# Reading the interface of a minibinder, change by change

The target is an Impact N-terminal domain-containing protein from Bacillota.

Target sequence: MKLIKTNTIEIKKSKFLAYNYTITSQDEVKEILQNLKDEHKKARHIVYAYKLPNTAGKSDDKEPRGTAGLPLYNILELNNKENTLLVVVRYFGGTKLGAGPLTRAYKNAGISVLN

Starting binder sequence: NIIKILYNLMKLLIEDVKDPEDKKFYKSLLNRQKKYYKRYKKNGKISKKDLKKVKRLFKKFANHMIKHEGDSKEFFEDYFKALEKQ

In silico complex, binder last:
Amino acid sequence: MKLIKTNTIEIKKSKFLAYNYTITSQDEVKEILQNLKDEHKKARHIVYAYKLPNTAGKSDDKEPRGTAGLPLYNILELNNKENTLLVVVRYFGGTKLGAGPLTRAYKNAGISVLN
Amino acid sequence: NIIKILYNLMKLLIEDVKDPEDKKFYKSLLNRQKKYYKRYKKNGKISKKDLKKVKRLFKKFANHMIKHEGDSKEFFEDYFKALEKQ
Repeated sequence: MKLIKTNTIEIKKSKFLAYNYTITSQDEVKEILQNLKDEHKKARHIVYAYKLPNTAGKSDDKEPRGTAGLPLYNILELNNKENTLLVVVRYFGGTKLGAGPLTRAYKNAGISVLN
Repeated sequence: NIIKILYNLMKLLIEDVKDPEDKKFYKSLLNRQKKYYKRYKKNGKISKKDLKKVKRLFKKFANHMIKHEGDSKEFFEDYFKALEKQ
């Protein structure tokens, strides 16, 4: 597994920390997510999506259904990414974001680390 | 698979539209797109005719969102690129 790129974006005082990893297995996904959970113990959400040749996965991690993991999964699919894990760690900034703004935020955070 | 991605994106972006006339307009586009998504699901592929309709509907949706909801043209770029590859 290899960390490719990181970036941070801020939207209405929420911080979205994006990570792009090259991965070869679901075990690597589990290891990366555990390490990020240990590093970011106070984060509100650790959202992810991944694609492997024979399997894929995503999680909203308590964000509203479909607003976080699905945007990340879609940009992997639209950009023909394989063997890739995107993770976005969110620290809440005090302002709630609705489904549209959340979808935009997670997509933009994820795309910022694909290139 | 782009057909499913577009339909789900439209559903999510509509939820927070505040202006009732704009929301009605977006919902009408979503309902029309739903037809092509259902055909794609049933058939496993999309005809060239249906693909043309999907592209036109999504362009209307995106242009209106850019103009009235403050979306950027760059936000929609990946979706348009994927549509052009169909």

All structures and outcomes here are computed predictions, not assay measurements.

## Binder helix 1, the Asp16 loop and their neighbours

Problem: Is Leu12Val+Phe61Leu+Ser72Lys a help or a hindrance to binding, compared with the starting design, our first reference?

Solution: A large predicted hindrance. Binder Leu12 grazes target Gly66, Thr67, Ala99, Gly100 and Thr103, while the other two positions make no lasting contact. The new design cannot be placed reliably on the target, and no single change can be blamed.

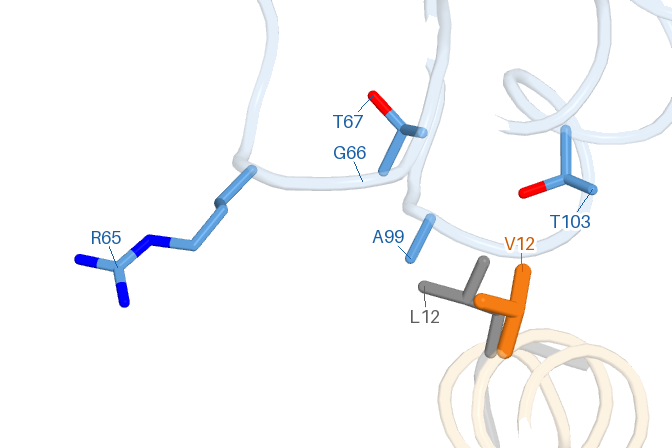
Leu12Val is overlaid on the reference pose, old side chain gray and new orange, with target Arg65, Gly66, Thr67, Ala99 and Thr103 in blue. Here and below, any dashes link polar atoms that lie close in one sampled model; the text counts only contacts that most of the models share.

Problem: Is the binder improved by Asp16Ala+Tyr79Met+Ala82Thr?

Solution: It appears not; predicted binding worsens sharply. Binder Asp16 hydrogen-bonds to the backbone of target Ala99 and Gly100, which alanine's side chain cannot do. Binder Tyr79 rests against target Leu78 and Lys107, and binder Ala82 brushes that leucine. Any of the changes could explain why no clear pose remains.

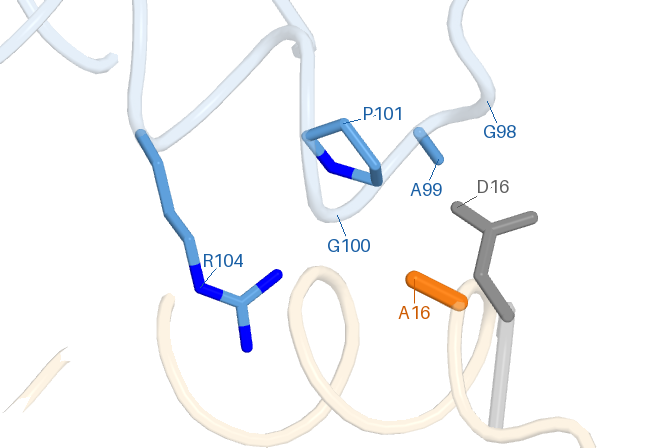
Asp16Ala is overlaid on the reference pose beside target Gly98, Ala99, Gly100 and Pro101.

Problem: Should the Phe75Tyr design bind worse than the reference?

Solution: Yes, far worse, by prediction. Binder Phe75 lies against target Arg104 and Lys107. Tyrosine adds only a hydroxyl, yet the binder's placement becomes uncertain, suggesting little room for that polar tip.

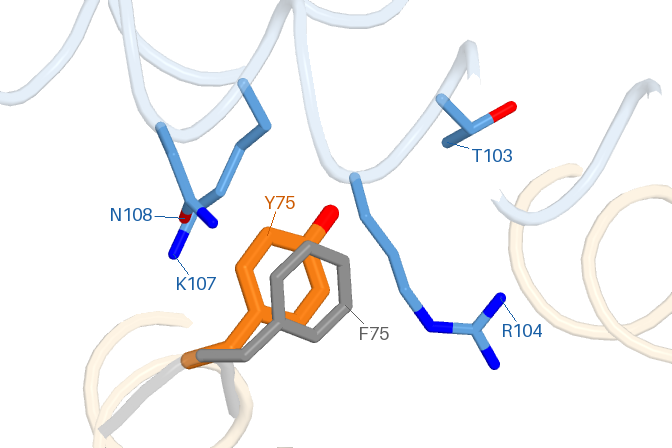
Phe75Tyr is overlaid on the reference pose beside target Arg104 and Lys107.

Problem: Does the Leu12Phe+Met65Phe design bind less or more avidly?

Solution: Much less avidly, as modelled. Binder Leu12 skims the target around Ala99, and binder Met65 just reaches target Arg104. Two rigid rings may crowd the interface or the binder's core, but there is no dependable pose to check.

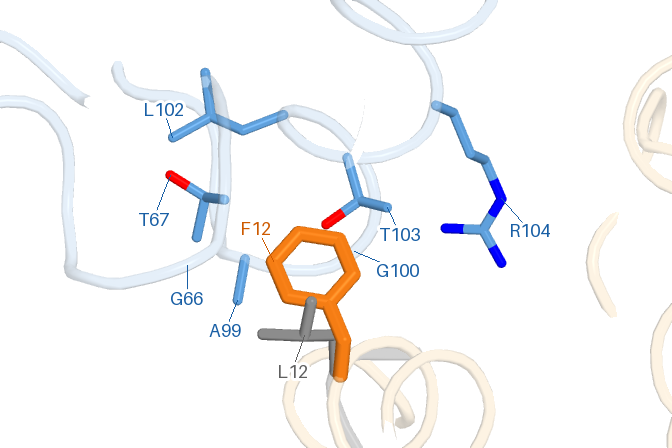
Leu12Phe is overlaid on the reference pose near target Gly66, Thr67, Ala99 and Thr103.

## Facing target Arg104, Lys107 and Ile111

Problem: Does Glu69Asn strengthen or weaken the complex?

Solution: It is predicted to weaken it. Binder Glu69, on helix 3, only grazes target Arg104, but opposite charges attract at a distance. Neutral asparagine may forfeit that pull, and the pose becomes uncertain.

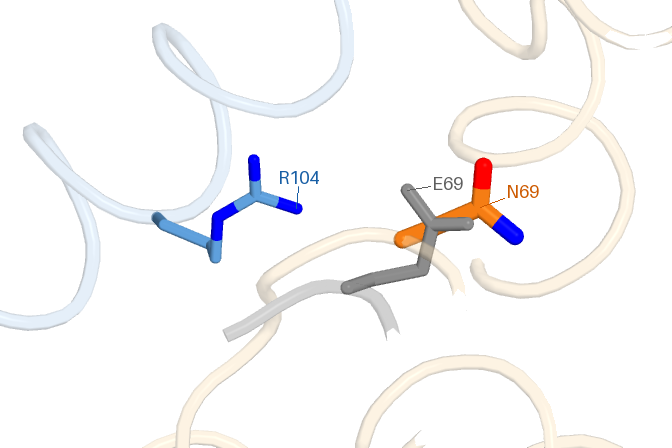
Glu69Asn is shown with target Arg104.

Problem: What is your verdict on Glu74Arg: help, hindrance or neither?

Solution: A large predicted help. Binder Glu74 hardly reaches target Lys107, whereas arginine lies against target Ile111 and hydrogen-bonds to its backbone. Binder Asp78 also gains packing against target Leu78. Arginine's long stem and hydrogen-donating tip probably suit this end of the target helix. This design becomes the reference.

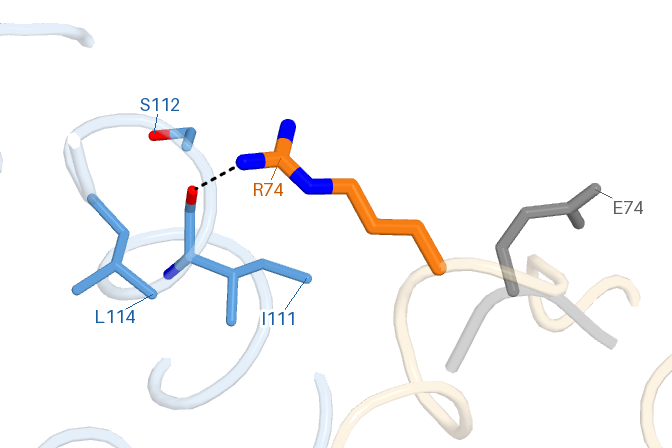
Glu74Arg is shown with target Ile111, Ser112 and Leu114.

## Binder position 12 and the surface around target Ala99

Problem: Does Leu12Val+Ala82Asn improve the new reference?

Solution: Apparently not; computed binding is far worse. Binder Leu12 lightly touches the target around Ala99, as binder Ala82 does at target Leu78. These faint contacts do not explain why the changed design finds no settled pose.

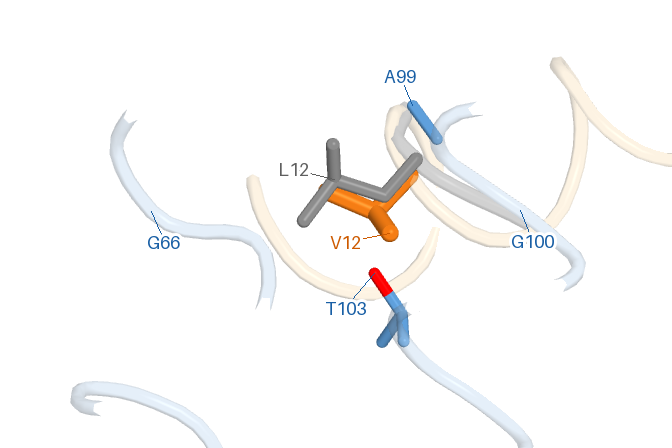
Leu12Val is overlaid on the reference pose near target Gly66, Ala99, Gly100 and Thr103.

Problem: Would you expect Ile2Leu+Leu12Phe+Arg74Asn to bind worse than the reference?

Solution: Yes, it is predicted to bind worse. Binder position 2 still brushes target Leu78, and the new ring at position 12 settles against target Gly66, Thr67 and Ala99. The shorter binder Asn74, however, loses the hydrogen bond and most contact with target Ile111. That loss plausibly outweighs the added packing, though the changes are not separated.

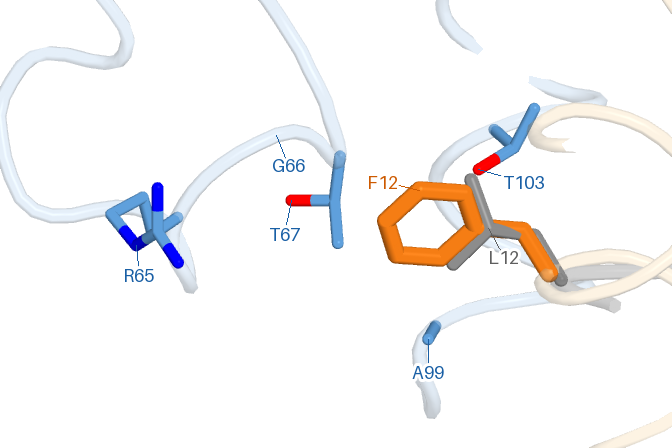
Leu12Phe is shown with target Gly66, Thr67 and Ala99.

Problem: With Leu12Val alone, does the design bind less or more avidly?

Solution: Far less avidly, by prediction. Leucine's light contacts give way to an uncertain placement. Valine is shorter and less comfortable in a helix, but the contacts do not establish a cause.

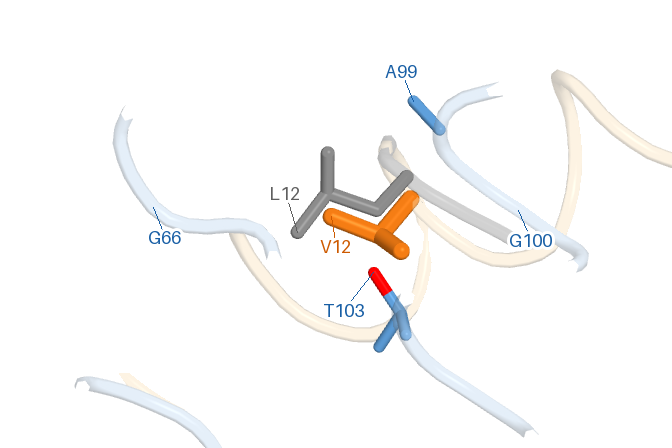
Leu12Val alone is overlaid on the reference pose near target Ala99 and Thr103.

Problem: Does Leu12Val+Gln86Leu strengthen or weaken the complex?

Solution: It strengthens the modelled complex. Binder Val12 now nestles against target Ala99 and Thr103, which leucine only grazes. Gln86Leu is the sole difference from the previous design, yet binder position 86 holds no steady target contact before or after, so the contacts leave the reversal unexplained. Both changes enter the reference.

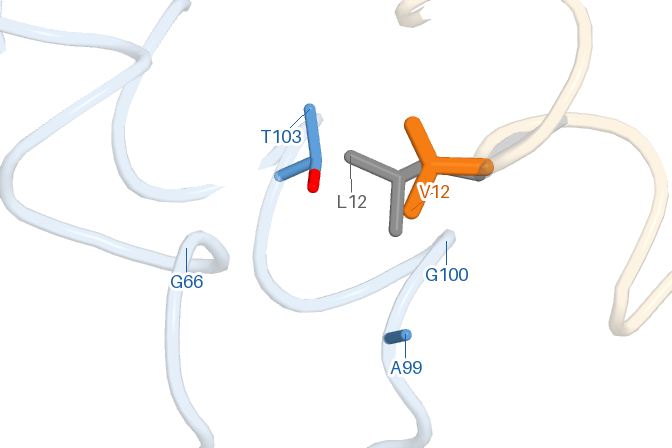
Leu12Val is shown with target Gly66, Ala99, Gly100 and Thr103.

## Binder helices 3 and 4, near target Leu78 and Arg104

Problem: Is Ala82Tyr a help or a hindrance?

Solution: A large hindrance, as computed. Binder Ala82 just touches target Leu78. Tyrosine may be too bulky for that gap, and no reliable pose emerges.

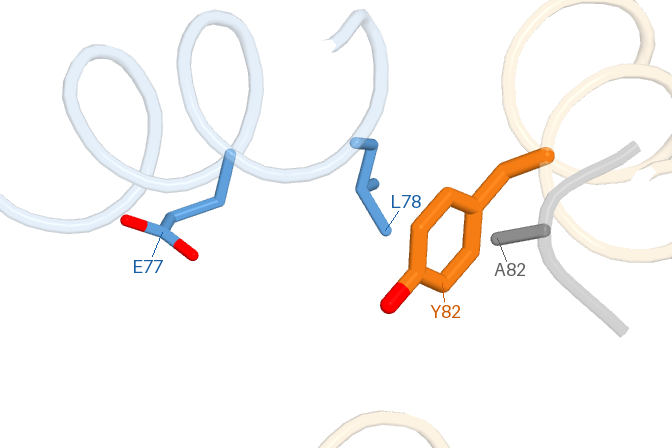
Ala82Tyr is overlaid on the reference pose beside target Glu77 and Leu78.

Problem: Is the binder improved by Leu6Ile+Phe80Leu+Ala82Asn?

Solution: It appears not; expected binding falls steeply. Of these binder residues, only Ala82 reaches the target, faintly, and the new design has no clear placement. Shrinking binder Phe80 might disturb the fold, but that change is not isolated.

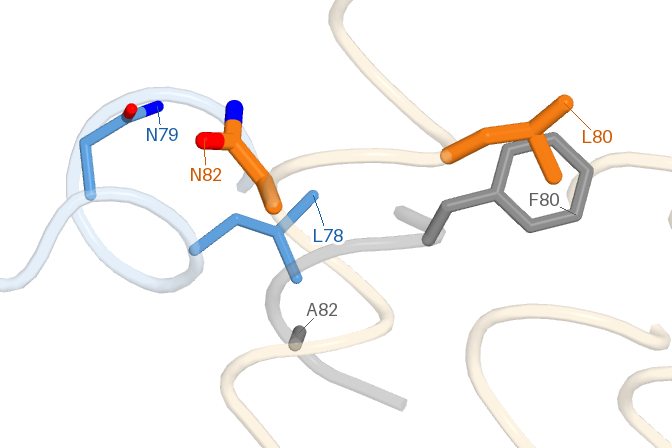
Phe80Leu+Ala82Asn is overlaid on the reference pose near target Leu78 and Asn79.

Problem: Should the Glu69Ile design bind worse than the reference?

Solution: Yes, predicted binding is far worse. The acid near target Arg104 disappears, and with it any dependable pose. Both asparagine and isoleucine do poorly here, which suggests that the negative charge matters.

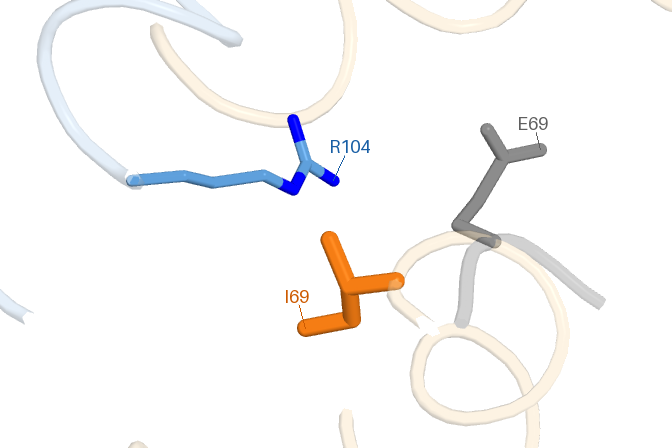
Glu69Ile is overlaid on the reference pose beside target Arg104.

Problem: Does the Ala82Asn+Glu84Asp design bind less or more avidly?

Solution: Much less avidly, as modelled. Binder Asn82 gains packing against target Leu78 and a hydrogen bond to its backbone, while binder position 84 has no lasting contact either way. The contacts do not account for the decline.

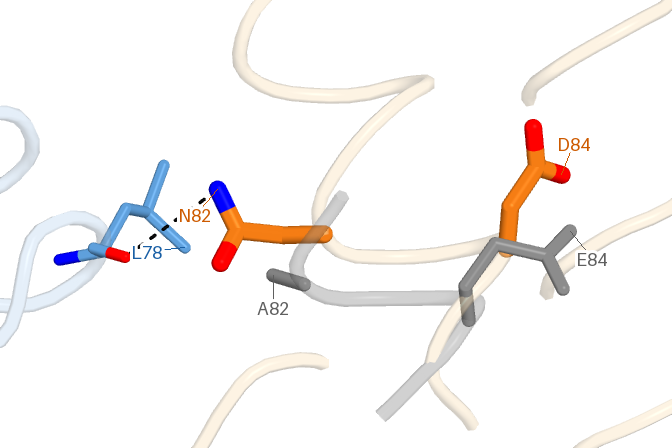
Ala82Asn+Glu84Asp is shown with target Leu78.

Problem: Does Leu6Ile+Lys73Glu+Ala82Asn strengthen or weaken the complex?

Solution: It is predicted to strengthen it. Binder Asn82 again replaces alanine's faint touch with packing and a backbone hydrogen bond at target Leu78; binder positions 6 and 73 stay without steady contact. The previous design makes the same bond, so that alone cannot explain the gain. Reversing the charge at binder position 73 might suit the basic target helix, but this is untested. All three changes join the reference.

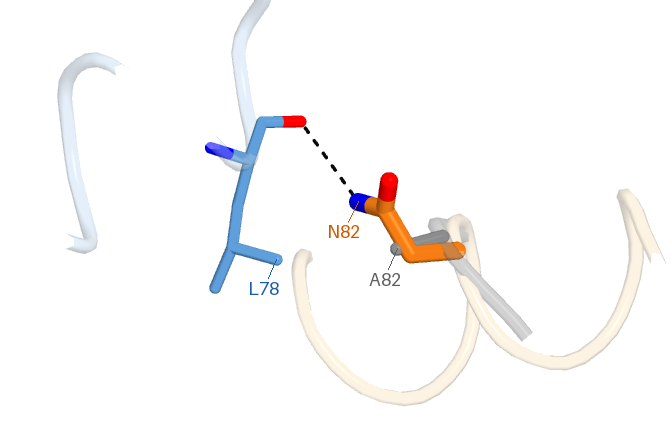
Ala82Asn is shown with target Leu78.

## The binder's aspartates and aromatic rings

Problem: What is your verdict on Asp78Thr: help, hindrance or neither?

Solution: A large predicted hindrance. Binder Asp78 leans on target Leu78, hydrogen-bonds to target Asn79 and forms a salt bridge with target Lys107. Neutral threonine cannot keep that bridge, which may be why the pose becomes doubtful.

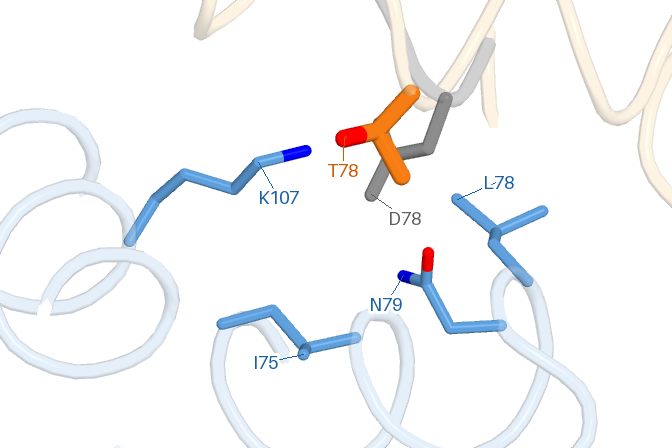
Asp78Thr is overlaid on the reference pose among target Ile75, Leu78, Asn79 and Lys107.

Problem: Does Asp16Ile+Arg74Gln+Tyr79Asp improve the binder?

Solution: Apparently not; computed binding worsens greatly. The changes replace the aspartate bonded to target Ala99 and Gly100, the arginine at target Ile111, and the tyrosine that covers target Leu78 and now hydrogen-bonds to target Lys107. No settled pose survives, and the losses cannot be weighed separately.

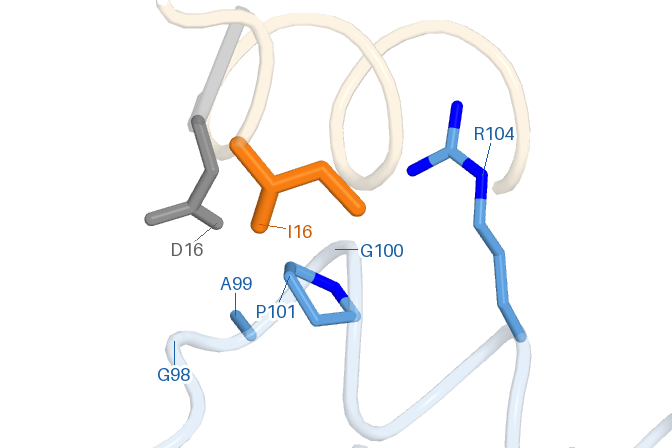
Asp16Ile is overlaid on the reference pose beside target Gly98, Ala99, Gly100 and Pro101.

Problem: Would you expect Asp71Ser to bind worse than the reference?

Solution: Yes, far worse, by prediction. From a loop, binder Asp71 rests against target Arg104 in a salt bridge. Serine is shorter and uncharged, which probably explains the uncertain placement.

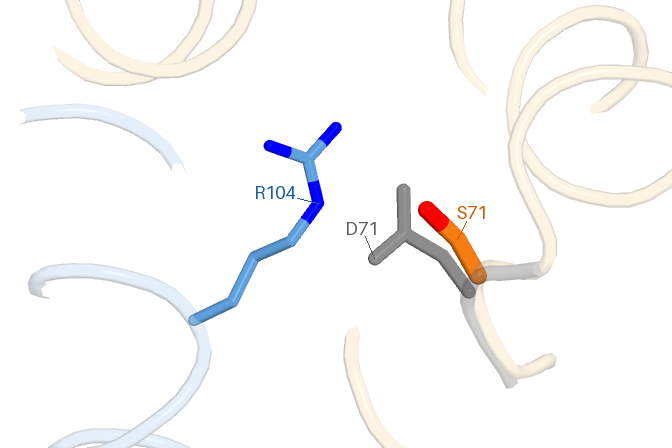
Asp71Ser is overlaid on the reference pose beside target Arg104.

Problem: Does the Leu13Tyr+Phe75Trp design bind less or more avidly?

Solution: Far less avidly, as modelled. Binder Leu13 and Phe75 both press against target Arg104, and the ring also meets target Lys107. Enlarging both may overfill this space; no reliable pose is found.

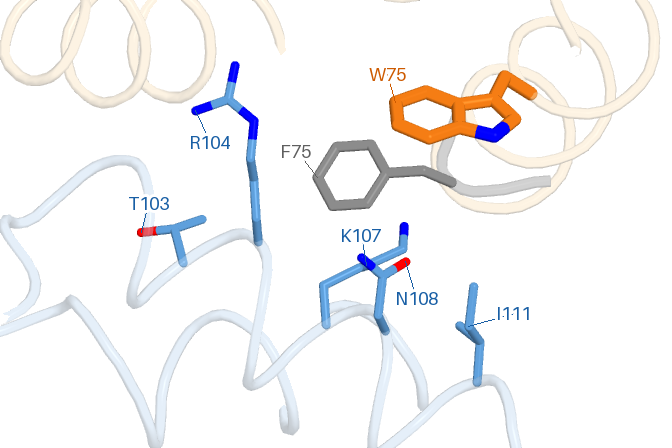
Phe75Trp is overlaid on the reference pose near target Arg104, Lys107 and Ile111.

## The whole interface

The best design carries Leu6Ile+Leu12Val+Lys73Glu+Glu74Arg+Ala82Asn+Gln86Leu. Its interface is confidently modelled, and it is predicted to bind far better than the start.

Final binder sequence: NIIKIIYNLMKVLIEDVKDPEDKKFYKSLLNRQKKYYKRYKKNGKISKKDLKKVKRLFKKFANHMIKHEGDSERFFEDYFKNLEKL

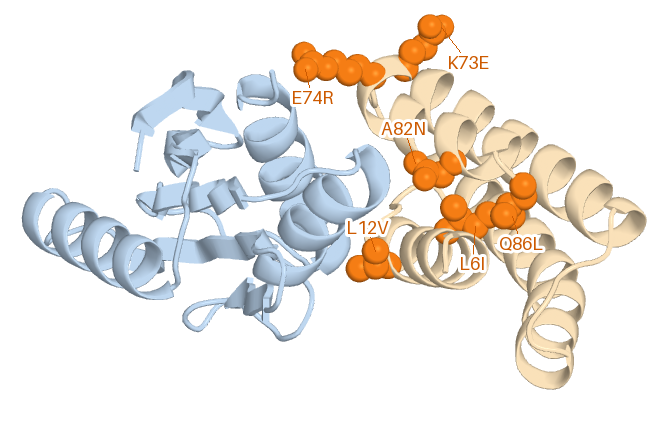
The final complex shows the target in pale blue and the binder in pale orange, with changed side chains as orange spheres.

The predictions favor acids facing the target's basic helix: binder Asp71 and Glu69 near target Arg104, and binder Asp78 at target Lys107. Binder Leu13, Phe75 and Tyr79 supply hydrophobic and aromatic packing, and a long arginine at binder position 74, reaching target Ile111, gives the clearest single gain. Binder Asp16 provides hydrogen bonds to the backbone of target Ala99 and Gly100, although it is never changed alone.

A small hydrophobic valine at binder position 12 and a compact polar asparagine at 82 are favored only with particular companion changes, so residues outside the interface also deserve attention. The predictions argue against neutralizing those interface acids, enlarging binder Phe75 or placing a bulky ring at binder position 82.